# Editing an antibody Fv against bacteriophage lambda head decoration protein D

The starting design is an antibody Fv that sits on a loop of its target, bacteriophage lambda head decoration protein D from Flavobacteriaceae.

Target: MSQVNLDGTPKEISTDNDSIVIKEVLIDIPGGKSLDVSGYTPTDVIKAGHIIIEETATGELKPLNVTDDEYVSLPSLHTYKGVLIATVLKSKPLASVMLSGDVNEAASPYPVPSGAKTALTHILFTQD

Starting design: VH: EVQLVESGGGLVQPGGSLRLSCAASEFKLRKYEMSWVRQAPGKGLEWVSVIDYNGKTYYADSVKGRFTISRDNSKNTLYLQMNSLRAEDTGVYYCARLKSNYFDYWGQGTLVTVSS VL: DIQMTQSPSSLSASVGDRVTITCQASQDIDNNLNWYQQKPGKAPKLLIFDATNLQTGVPSRFSASGSGTDFTFTISSLQPEDIATYYCHQRGGYTATFGQGTRLEIK

The two are predicted to dock like this:
Amino acid sequence: MSQVNLDGTPKEISTDNDSIVIKEVLIDIPGGKSLDVSGYTPTDVIKAGHIIIEETATGELKPLNVTDDEYVSLPSLHTYKGVLIATVLKSKPLASVMLSGDVNEAASPYPVPSGAKTALTHILFTQD
Amino acid sequence: EVQLVESGGGLVQPGGSLRLSCAASEFKLRKYEMSWVRQAPGKGLEWVSVIDYNGKTYYADSVKGRFTISRDNSKNTLYLQMNSLRAEDTGVYYCARLKSNYFDYWGQGTLVTVSS
Amino acid sequence: DIQMTQSPSSLSASVGDRVTITCQASQDIDNNLNWYQQKPGKAPKLLIFDATNLQTGVPSRFSASGSGTDFTFTISSLQPEDIATYYCHQRGGYTATFGQGTRLEIK
């Protein structure tokens, strides 16, 4: 297996960070929607707070890619969709995505792009 | 302060080849999709090619099979290899940065003249 | 291929006039239409993206509207520095199409 299995890591580390960055979820995409992670390369773990984008033609959800510890620019033919609620493995990319709620931006895995804040009008990004 | 500087234009005979470069500063090329757009003398803008951040490439039908877009992220430079050049390829070639579905920054352009 | 028909091809107007340029797409492109200004000898400059959004630093006299197939670009009060050729640009996919341009001159 080429990926790290998080089932062997302390739950408090993953749970503590998720509950710090995700302050309140008002509306979500439930049911463990599968993310298309095929182009995501920086790590084997996609952390809560990660920006999720949607491919317009297919509805496919993807983590916005990262290079040099910063998000890439919004790719063509994609829109900002929401925020990842709970940390997932690339090997098990079943995700819940916040559409409306409250995110602690200071605890986010990477600096949130201004374009994402502008587009995600139902998500409040705070600095606490 | 974002800058795109094209180079490599010049005079070339039909059937010849030319390689254009676009040096980017104040941003990392690997974070953006990049495009070439050309303009024949006295004419409008024509899209030529795009490379997405995953390295997939797309071309206008008029240049497909003759032109190749590429980039070198270590040099922060975009390229356009132009082969089998024709008179209708004459024009100013602009390097443009893509943000979502629009070009937010353009270089100054480099002139390519294909003439016998 | 999506064709863009831009009207008029040239336009002469006085300082202070309201100027209107239109683009028509051959099929529905939703809001995937942008407007660029190109002054003689210069590179194009983005003015409006996604049909209606004004780019940062662009004066408020510039505006645009439309969706689907019919799009309108407006200069509310023409200034001398607005002399340029204006292009609409669609990108609903990885390929792109520009209108043929509208050359704007002062009377």
């Amino acid at each position: 297996m080429s990926q790290v299995n998080l089932d062997g890591t302390p739950k408090e580390i993953s749970t503590d960070n998720d509950s710090i960055v995700i302050k309140e979820v008002l509306i979500d995409i439930p049911g463990g929607k599968s993310l298309d992670v095929s182009g995501y390369t920086p790590t084997d773990v996609i952390k809560a707070g990660h920006i999720i984008i949607e491919e317009t033609a297919t509805g496919e959800l993807k983590p916005l890619n990262v290079t040099d510890d910063e998000y890439v620019s919004l790719p063509s033919l994609h829109t900002y969709k929401g925020v990842l609620i709970a940390t997932v493995l690339k090997s098990k990319p079943l995700a819940s995505v916040m559409l409306s709620g409250d995110v602690n931006e200071a605890a986010s895995p990477y600096p949130v792009p201004s374009g994402a804040k502008t587009a995600l009008t139902h998500i409040l990004f705070t600095q606490d | 302060e974002v800058q795109l500087v094209e180079s490599g234009g010049g005079l070339v005979q039909p059937g010849g080849s030319l390689r254009l470069s676009c040096a980017a500063s104040e941003f990392k090329l690997r974070k953006y999709e990049m495009s070439w757009v050309r303009q024949a003398p006295g004419k409008g803008l024509e899209w030529v090619s795009v490379i997405d951040y995953n390295g997939k490439t797309y071309y206008a039908d008029s240049v497909k099979g003759r032109f190749t877009i590429s980039r070198d992220n270590s040099k922060n430079t975009l390229y356009l290899q132009m082969n089998s050049l024709r008179a209708e390829d004459t024009g100013v070639y602009y390097c443009a940065r893509l943000k979502s579905n629009y070009f937010d920054y353009w270089g100054q352009g480099t002139l390519v003249t294909v003439s016998s | 291929d999506i064709q863009m028909t831009q009207s008029p091809s040239s336009l002469s107007a006085s300082v202070g006039d309201r100027v209107t340029i239109t683009c028509q797409a051959s099929q529905d492109i939703d809001n995937n239409l942008n407007w660029y200004q190109q002054k003689p000898g210069k590179a194009p400059k983005l003015l409006i993206f996604d049909a209606t959004n004004l780019q940062t630093g662009v004066p408020s006299r510039f505006s645009a509207s439309g969706s689907g197939t019919d799009f309108t670009f407006t200069i509310s009060s023409l200034q001398p520095e607005d002399i340029a050729t204006y292009y609409c640009h669609q990108r609903g996919g990885y390929t792109a199409t520009f209108g043929q341009g509208t050359r704007l001159e002062i009377k």

Numbering is sequential along each chain, and binder residues are marked heavy or light. Heavy residues 30 to 33 lie along the target from Thr67 to Ser76, with heavy Tyr53 packed alongside. Heavy Ser100 and Asn101 hydrogen-bond to the loop's backbone, while light Arg91 and Tyr94 meet it around target Ser76.

All structures and outcomes here are computed predictions, not laboratory measurements.

## Round 1

Q: What happens when light G92L puts leucine in CDR-L3?

A: Predicted binding is essentially unchanged, so the starting design remains the baseline. Glycine and leucine both merely graze target Leu77, and the added hydrophobic bulk finds no real packing.

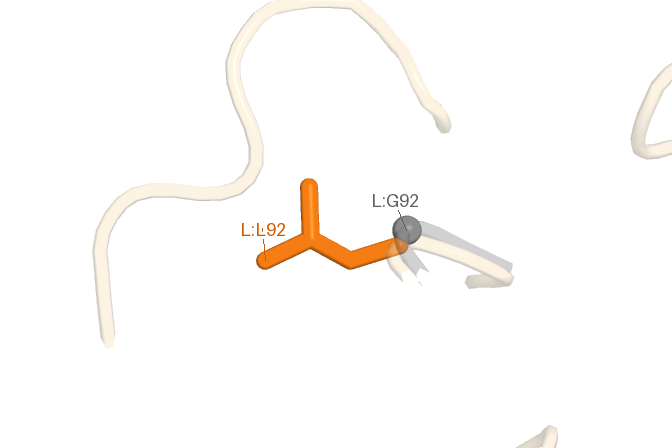
Light G92L, old residue gray and new orange, with no target residue (blue in other close-ups) near enough to draw. These views use one predicted model apiece and draw its polar contacts as dashes; only those that persist from model to model count as bonds in the text.

## Round 2

Q: How does heavy Y53A, in CDR-H2, fare?

A: The modelled interaction gets much weaker. The tyrosine packs against target Asn65, Val72 and Pro75, whereas the alanine variant cannot be placed reliably. A methyl group probably cannot cover the nonpolar valine and proline as a ring does.

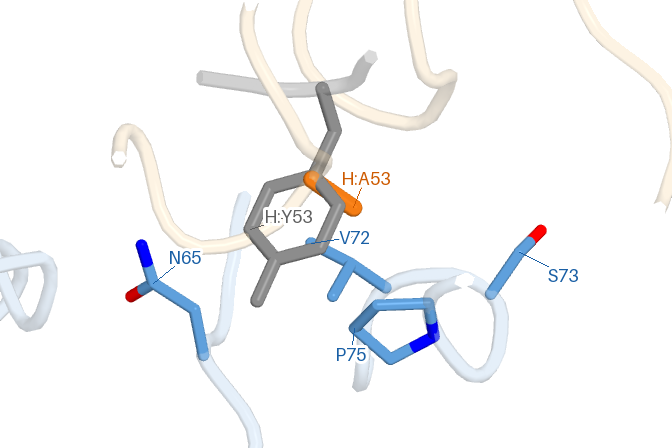
Heavy Y53A with target Asn65, Val72, Ser73 and Pro75.

## Round 3

Q: Heavy K31R exchanges one positive residue for another in CDR-H1. Does it matter?

A: Predicted binding is improved, and this becomes the baseline. Lysine packs against target Thr67, forms a salt bridge with Glu70 and shares a backbone hydrogen bond with Ser73. Arginine keeps the last two, hydrogen-bonds to the backbone of target Thr67, pairs with Asp68 and packs against Glu70 and Val72.

Nearby, heavy Tyr53 trades packing on target Asn65 for a bond to the Ser73 backbone, and heavy Ser100 settles against target Leu74. Arginine's flat, hydrogen-bonding tip may simply fit this stretch better.

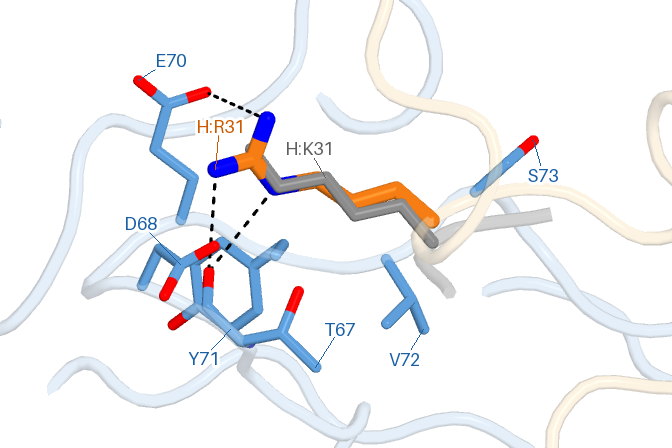
Heavy K31R with target Thr67, Asp68 and Glu70 through Ser73.

## Round 4

Q: What does light R91S do in CDR-L3?

A: It sharply reduces predicted binding. Arginine hydrogen-bonds to target Ser76, and with serine no dependable arrangement of the complex emerges. Serine can form hydrogen bonds too, but is probably too short to make this one.

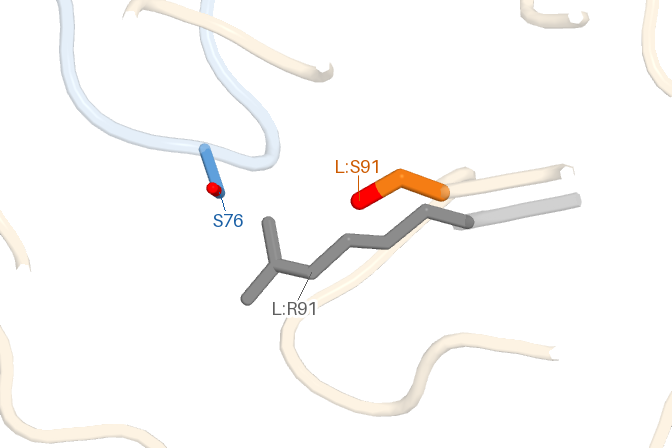
Light R91S with target Ser76.

## Round 5

Q: What follows from combining heavy K99T in CDR-H3 with light N31D in CDR-L1?

A: The modelled interaction gets stronger, and both edits enter the baseline. Heavy residue 99 only brushes target Ser73 and Leu74 before and after, and light residue 31 has no consistent target contact in either form. The pair makes the binder's charge more negative, but the contacts do not explain the gain, and neither edit can be credited alone.

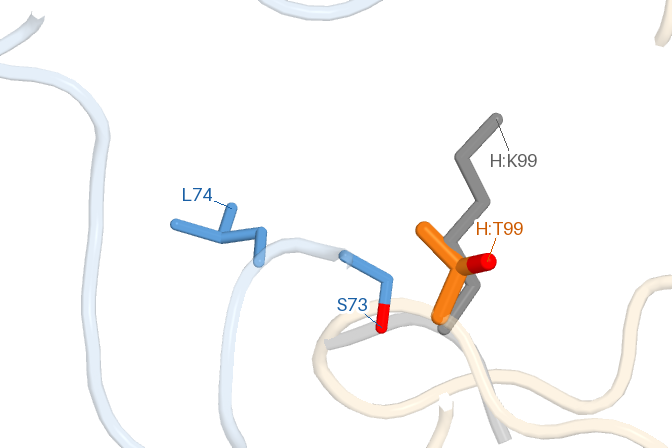
Heavy K99T with target Ser73 and Leu74.

## Round 6

Q: How does the design respond to light Y94A in CDR-L3?

A: Predicted binding is greatly reduced. The tyrosine rests against target Ser76 and Leu77, and without it the binder's position becomes uncertain. Its broad ring likely supports this end of the loop.

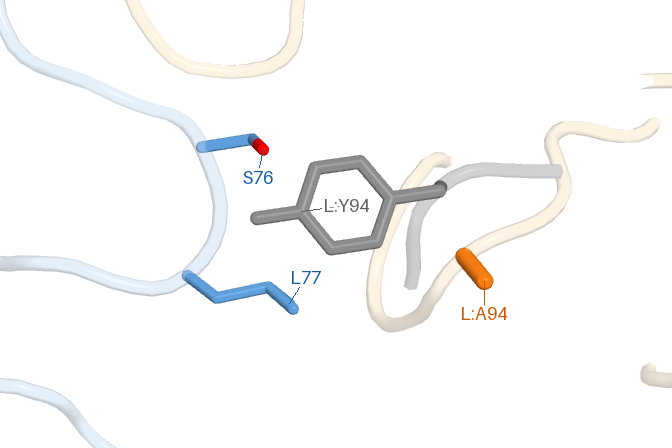
Light Y94A with target Ser76 and Leu77.

## Round 7

Q: Heavy S100G removes a side chain from CDR-H3. What is the result?

A: Predicted binding is improved, so the baseline takes the glycine. The backbone-to-backbone hydrogen bond with target Leu74 survives, while serine's packing on Leu74 and its backbone bond to target Ser76 disappear. Those losses do not explain a gain, though glycine's flexibility might let the backbone sit with less strain.

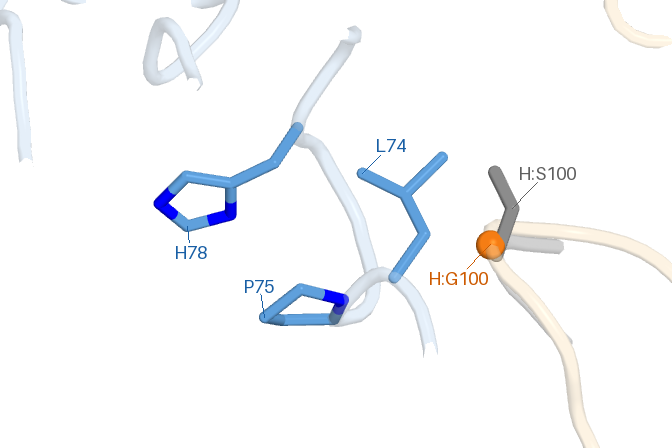
Heavy S100G with target Leu74, Pro75 and His78.

## Round 8

Q: Does heavy R30K, in CDR-H1, make a difference?

A: The modelled interaction holds about level, and the baseline keeps arginine. By now heavy Arg30 forms a salt bridge with target Asp68, and lysine does the same. Either positive group seems to serve.

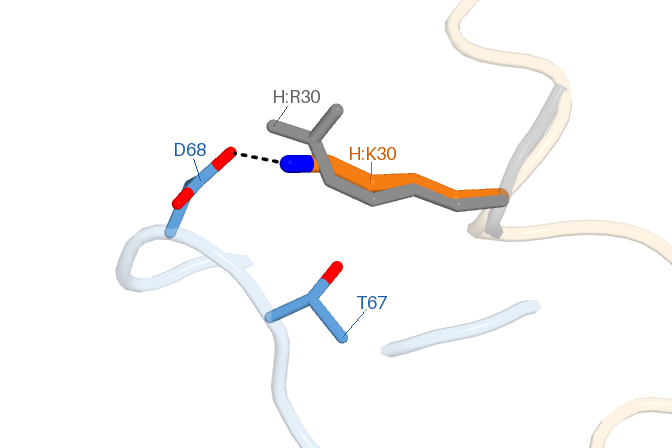
Heavy R30K with target Thr67 and Asp68.

## Round 9

Q: What comes of heavy E33D, a swap of acids in CDR-H1?

A: Predicted binding is reduced by a wide margin. Both acids hydrogen-bond to the backbone and side chain of target Ser76, but only glutamate packs against Pro75. Heavy Tyr53 also loses its bond to the target Ser73 backbone and returns to Asn65, while the heavy Gly100 backbone gains a bond to target Ser76.

Aspartate is one methylene shorter, so holding Ser76 may cost it the proline contact and shift its neighbours.

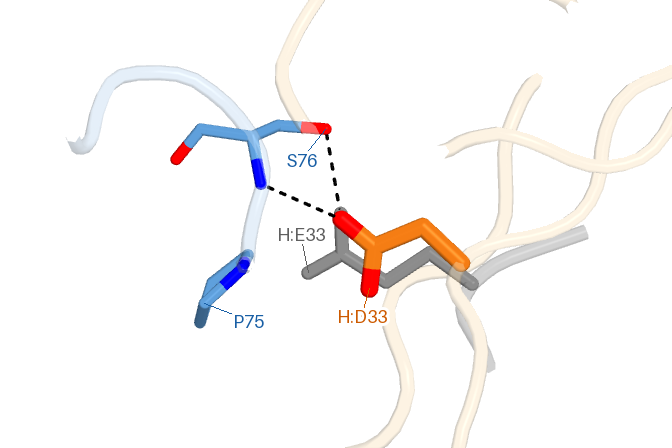
Heavy E33D with target Pro75 and Ser76.

## Round 10

Q: What is the effect of light G93S in CDR-L3?

A: Predicted binding stays about the same, and the edit is not kept. Either residue only skims target Leu77. Hydrogen bonds to target Ser73 rearrange with no evident net benefit: heavy Tyr53 and the heavy Arg31 backbone gain them, while heavy Thr99 loses the one it makes in the current baseline.

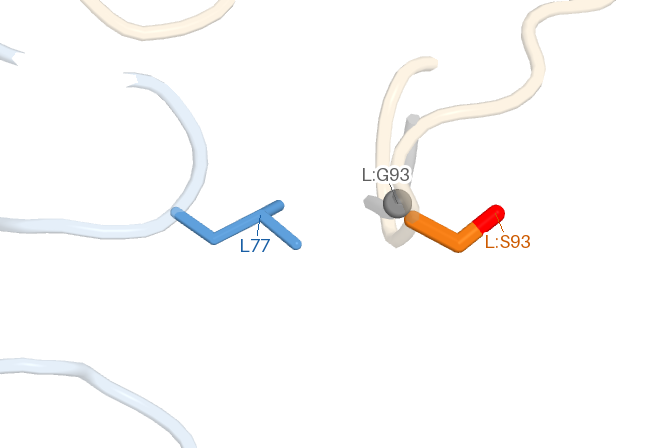
Light G93S with target Leu77.

## Round 11

Q: Light Y94N places a polar amide in CDR-L3. How does it do?

A: The modelled interaction becomes far weaker. As with alanine, the complex has no trustworthy placement. Asparagine is polar but lacks the ring that lies on target Ser76 and Leu77, which again suggests a need for a large packing surface.

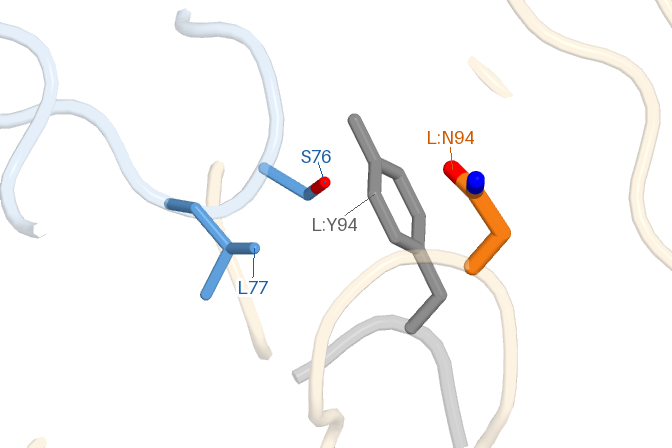
Light Y94N with target Ser76 and Leu77.

## Round 12

Q: What if heavy R30K and heavy E33D come together?

A: Predicted binding drops steeply. Heavy Lys30 keeps the salt bridge to target Asp68, and heavy Asp33 again holds target Ser76 but loses Pro75. Heavy Tyr53 once more exchanges its target Ser73 bond for Asn65 packing. Given rounds 8 and 9, E33D is the likely cause.

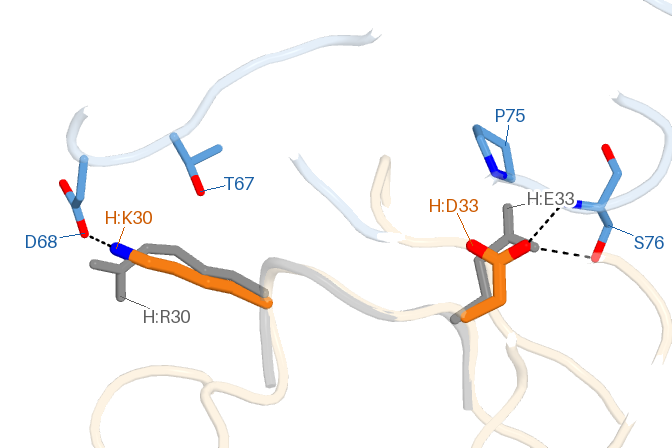
Heavy R30K and E33D with target Thr67, Asp68, Pro75 and Ser76.

## Round 13

Q: Where does heavy R31H, in CDR-H1, leave the design?

A: Predicted binding is roughly unchanged, and arginine stays. Histidine gives up the salt bridges to target Asp68 and Glu70 and the bond to the Thr67 side chain. It keeps the bonds to the target Thr67 and Ser73 backbones and the packing on Glu70 and Val72, and both it and heavy Arg30 now lean on target Thr67.

This suggests that the gain in round 3 owes more to shape and hydrogen bonding than to charge.

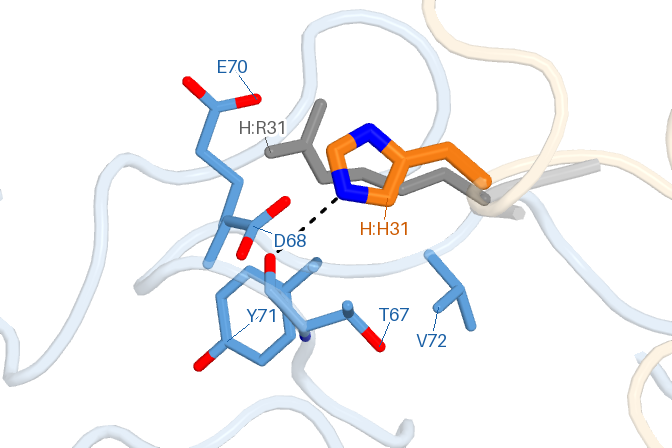
Heavy R31H with target Thr67, Asp68, Glu70, Tyr71 and Val72.

## Round 14

Q: How does heavy R30K fare alongside light G92A?

A: The modelled interaction is about as strong as before, and neither edit is adopted. Lysine preserves the salt bridge with target Asp68, and alanine, like glycine, hardly reaches target Leu77.

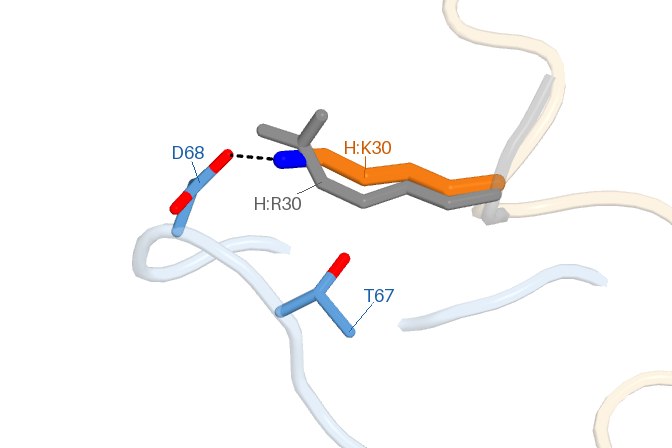
Heavy R30K with target Thr67 and Asp68.

## What this target wants

The best design carries heavy K31R, K99T and S100G with light N31D. Its predicted binding is much improved over the start, and its interface is modelled with confidence.

Final design: VH: EVQLVESGGGLVQPGGSLRLSCAASEFKLRRYEMSWVRQAPGKGLEWVSVIDYNGKTYYADSVKGRFTISRDNSKNTLYLQMNSLRAEDTGVYYCARLTGNYFDYWGQGTLVTVSS VL: DIQMTQSPSSLSASVGDRVTITCQASQDIDDNLNWYQQKPGKAPKLLIFDATNLQTGVPSRFSASGSGTDFTFTISSLQPEDIATYYCHQRGGYTATFGQGTRLEIK

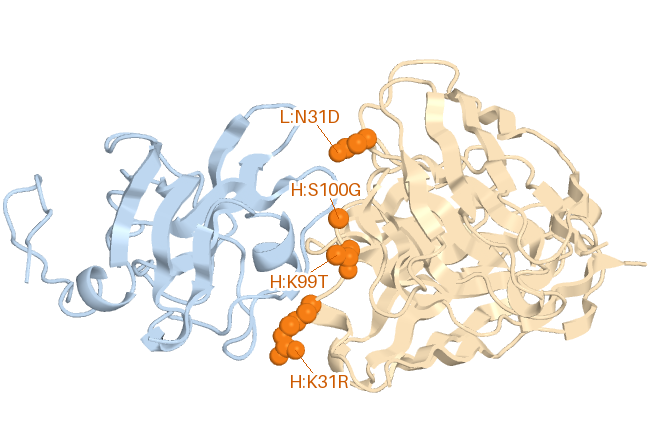
The final complex, target pale blue and binder pale orange, with side chains that differ from the start as orange spheres.

The predictions favor tyrosine at heavy 53, over target Val72 and Pro75, and at light 94, over target Ser76 and Leu77. They also favor long polar side chains around target Ser76: light Arg91, and heavy Glu33, which also covers target Pro75. Avoid shortening these four, even from glutamate to aspartate.

Near target Asp68 and Glu70, they favor arginine or lysine at heavy 30 and a flat hydrogen-bonding group, arginine or histidine, at heavy 31. Glycine is preferred to serine at heavy 100, where the backbone makes the contact. Heavy Thr99 and light Asp31 are supported only as a pair, and the side chains tried at light 92 and 93 bring no predicted benefit.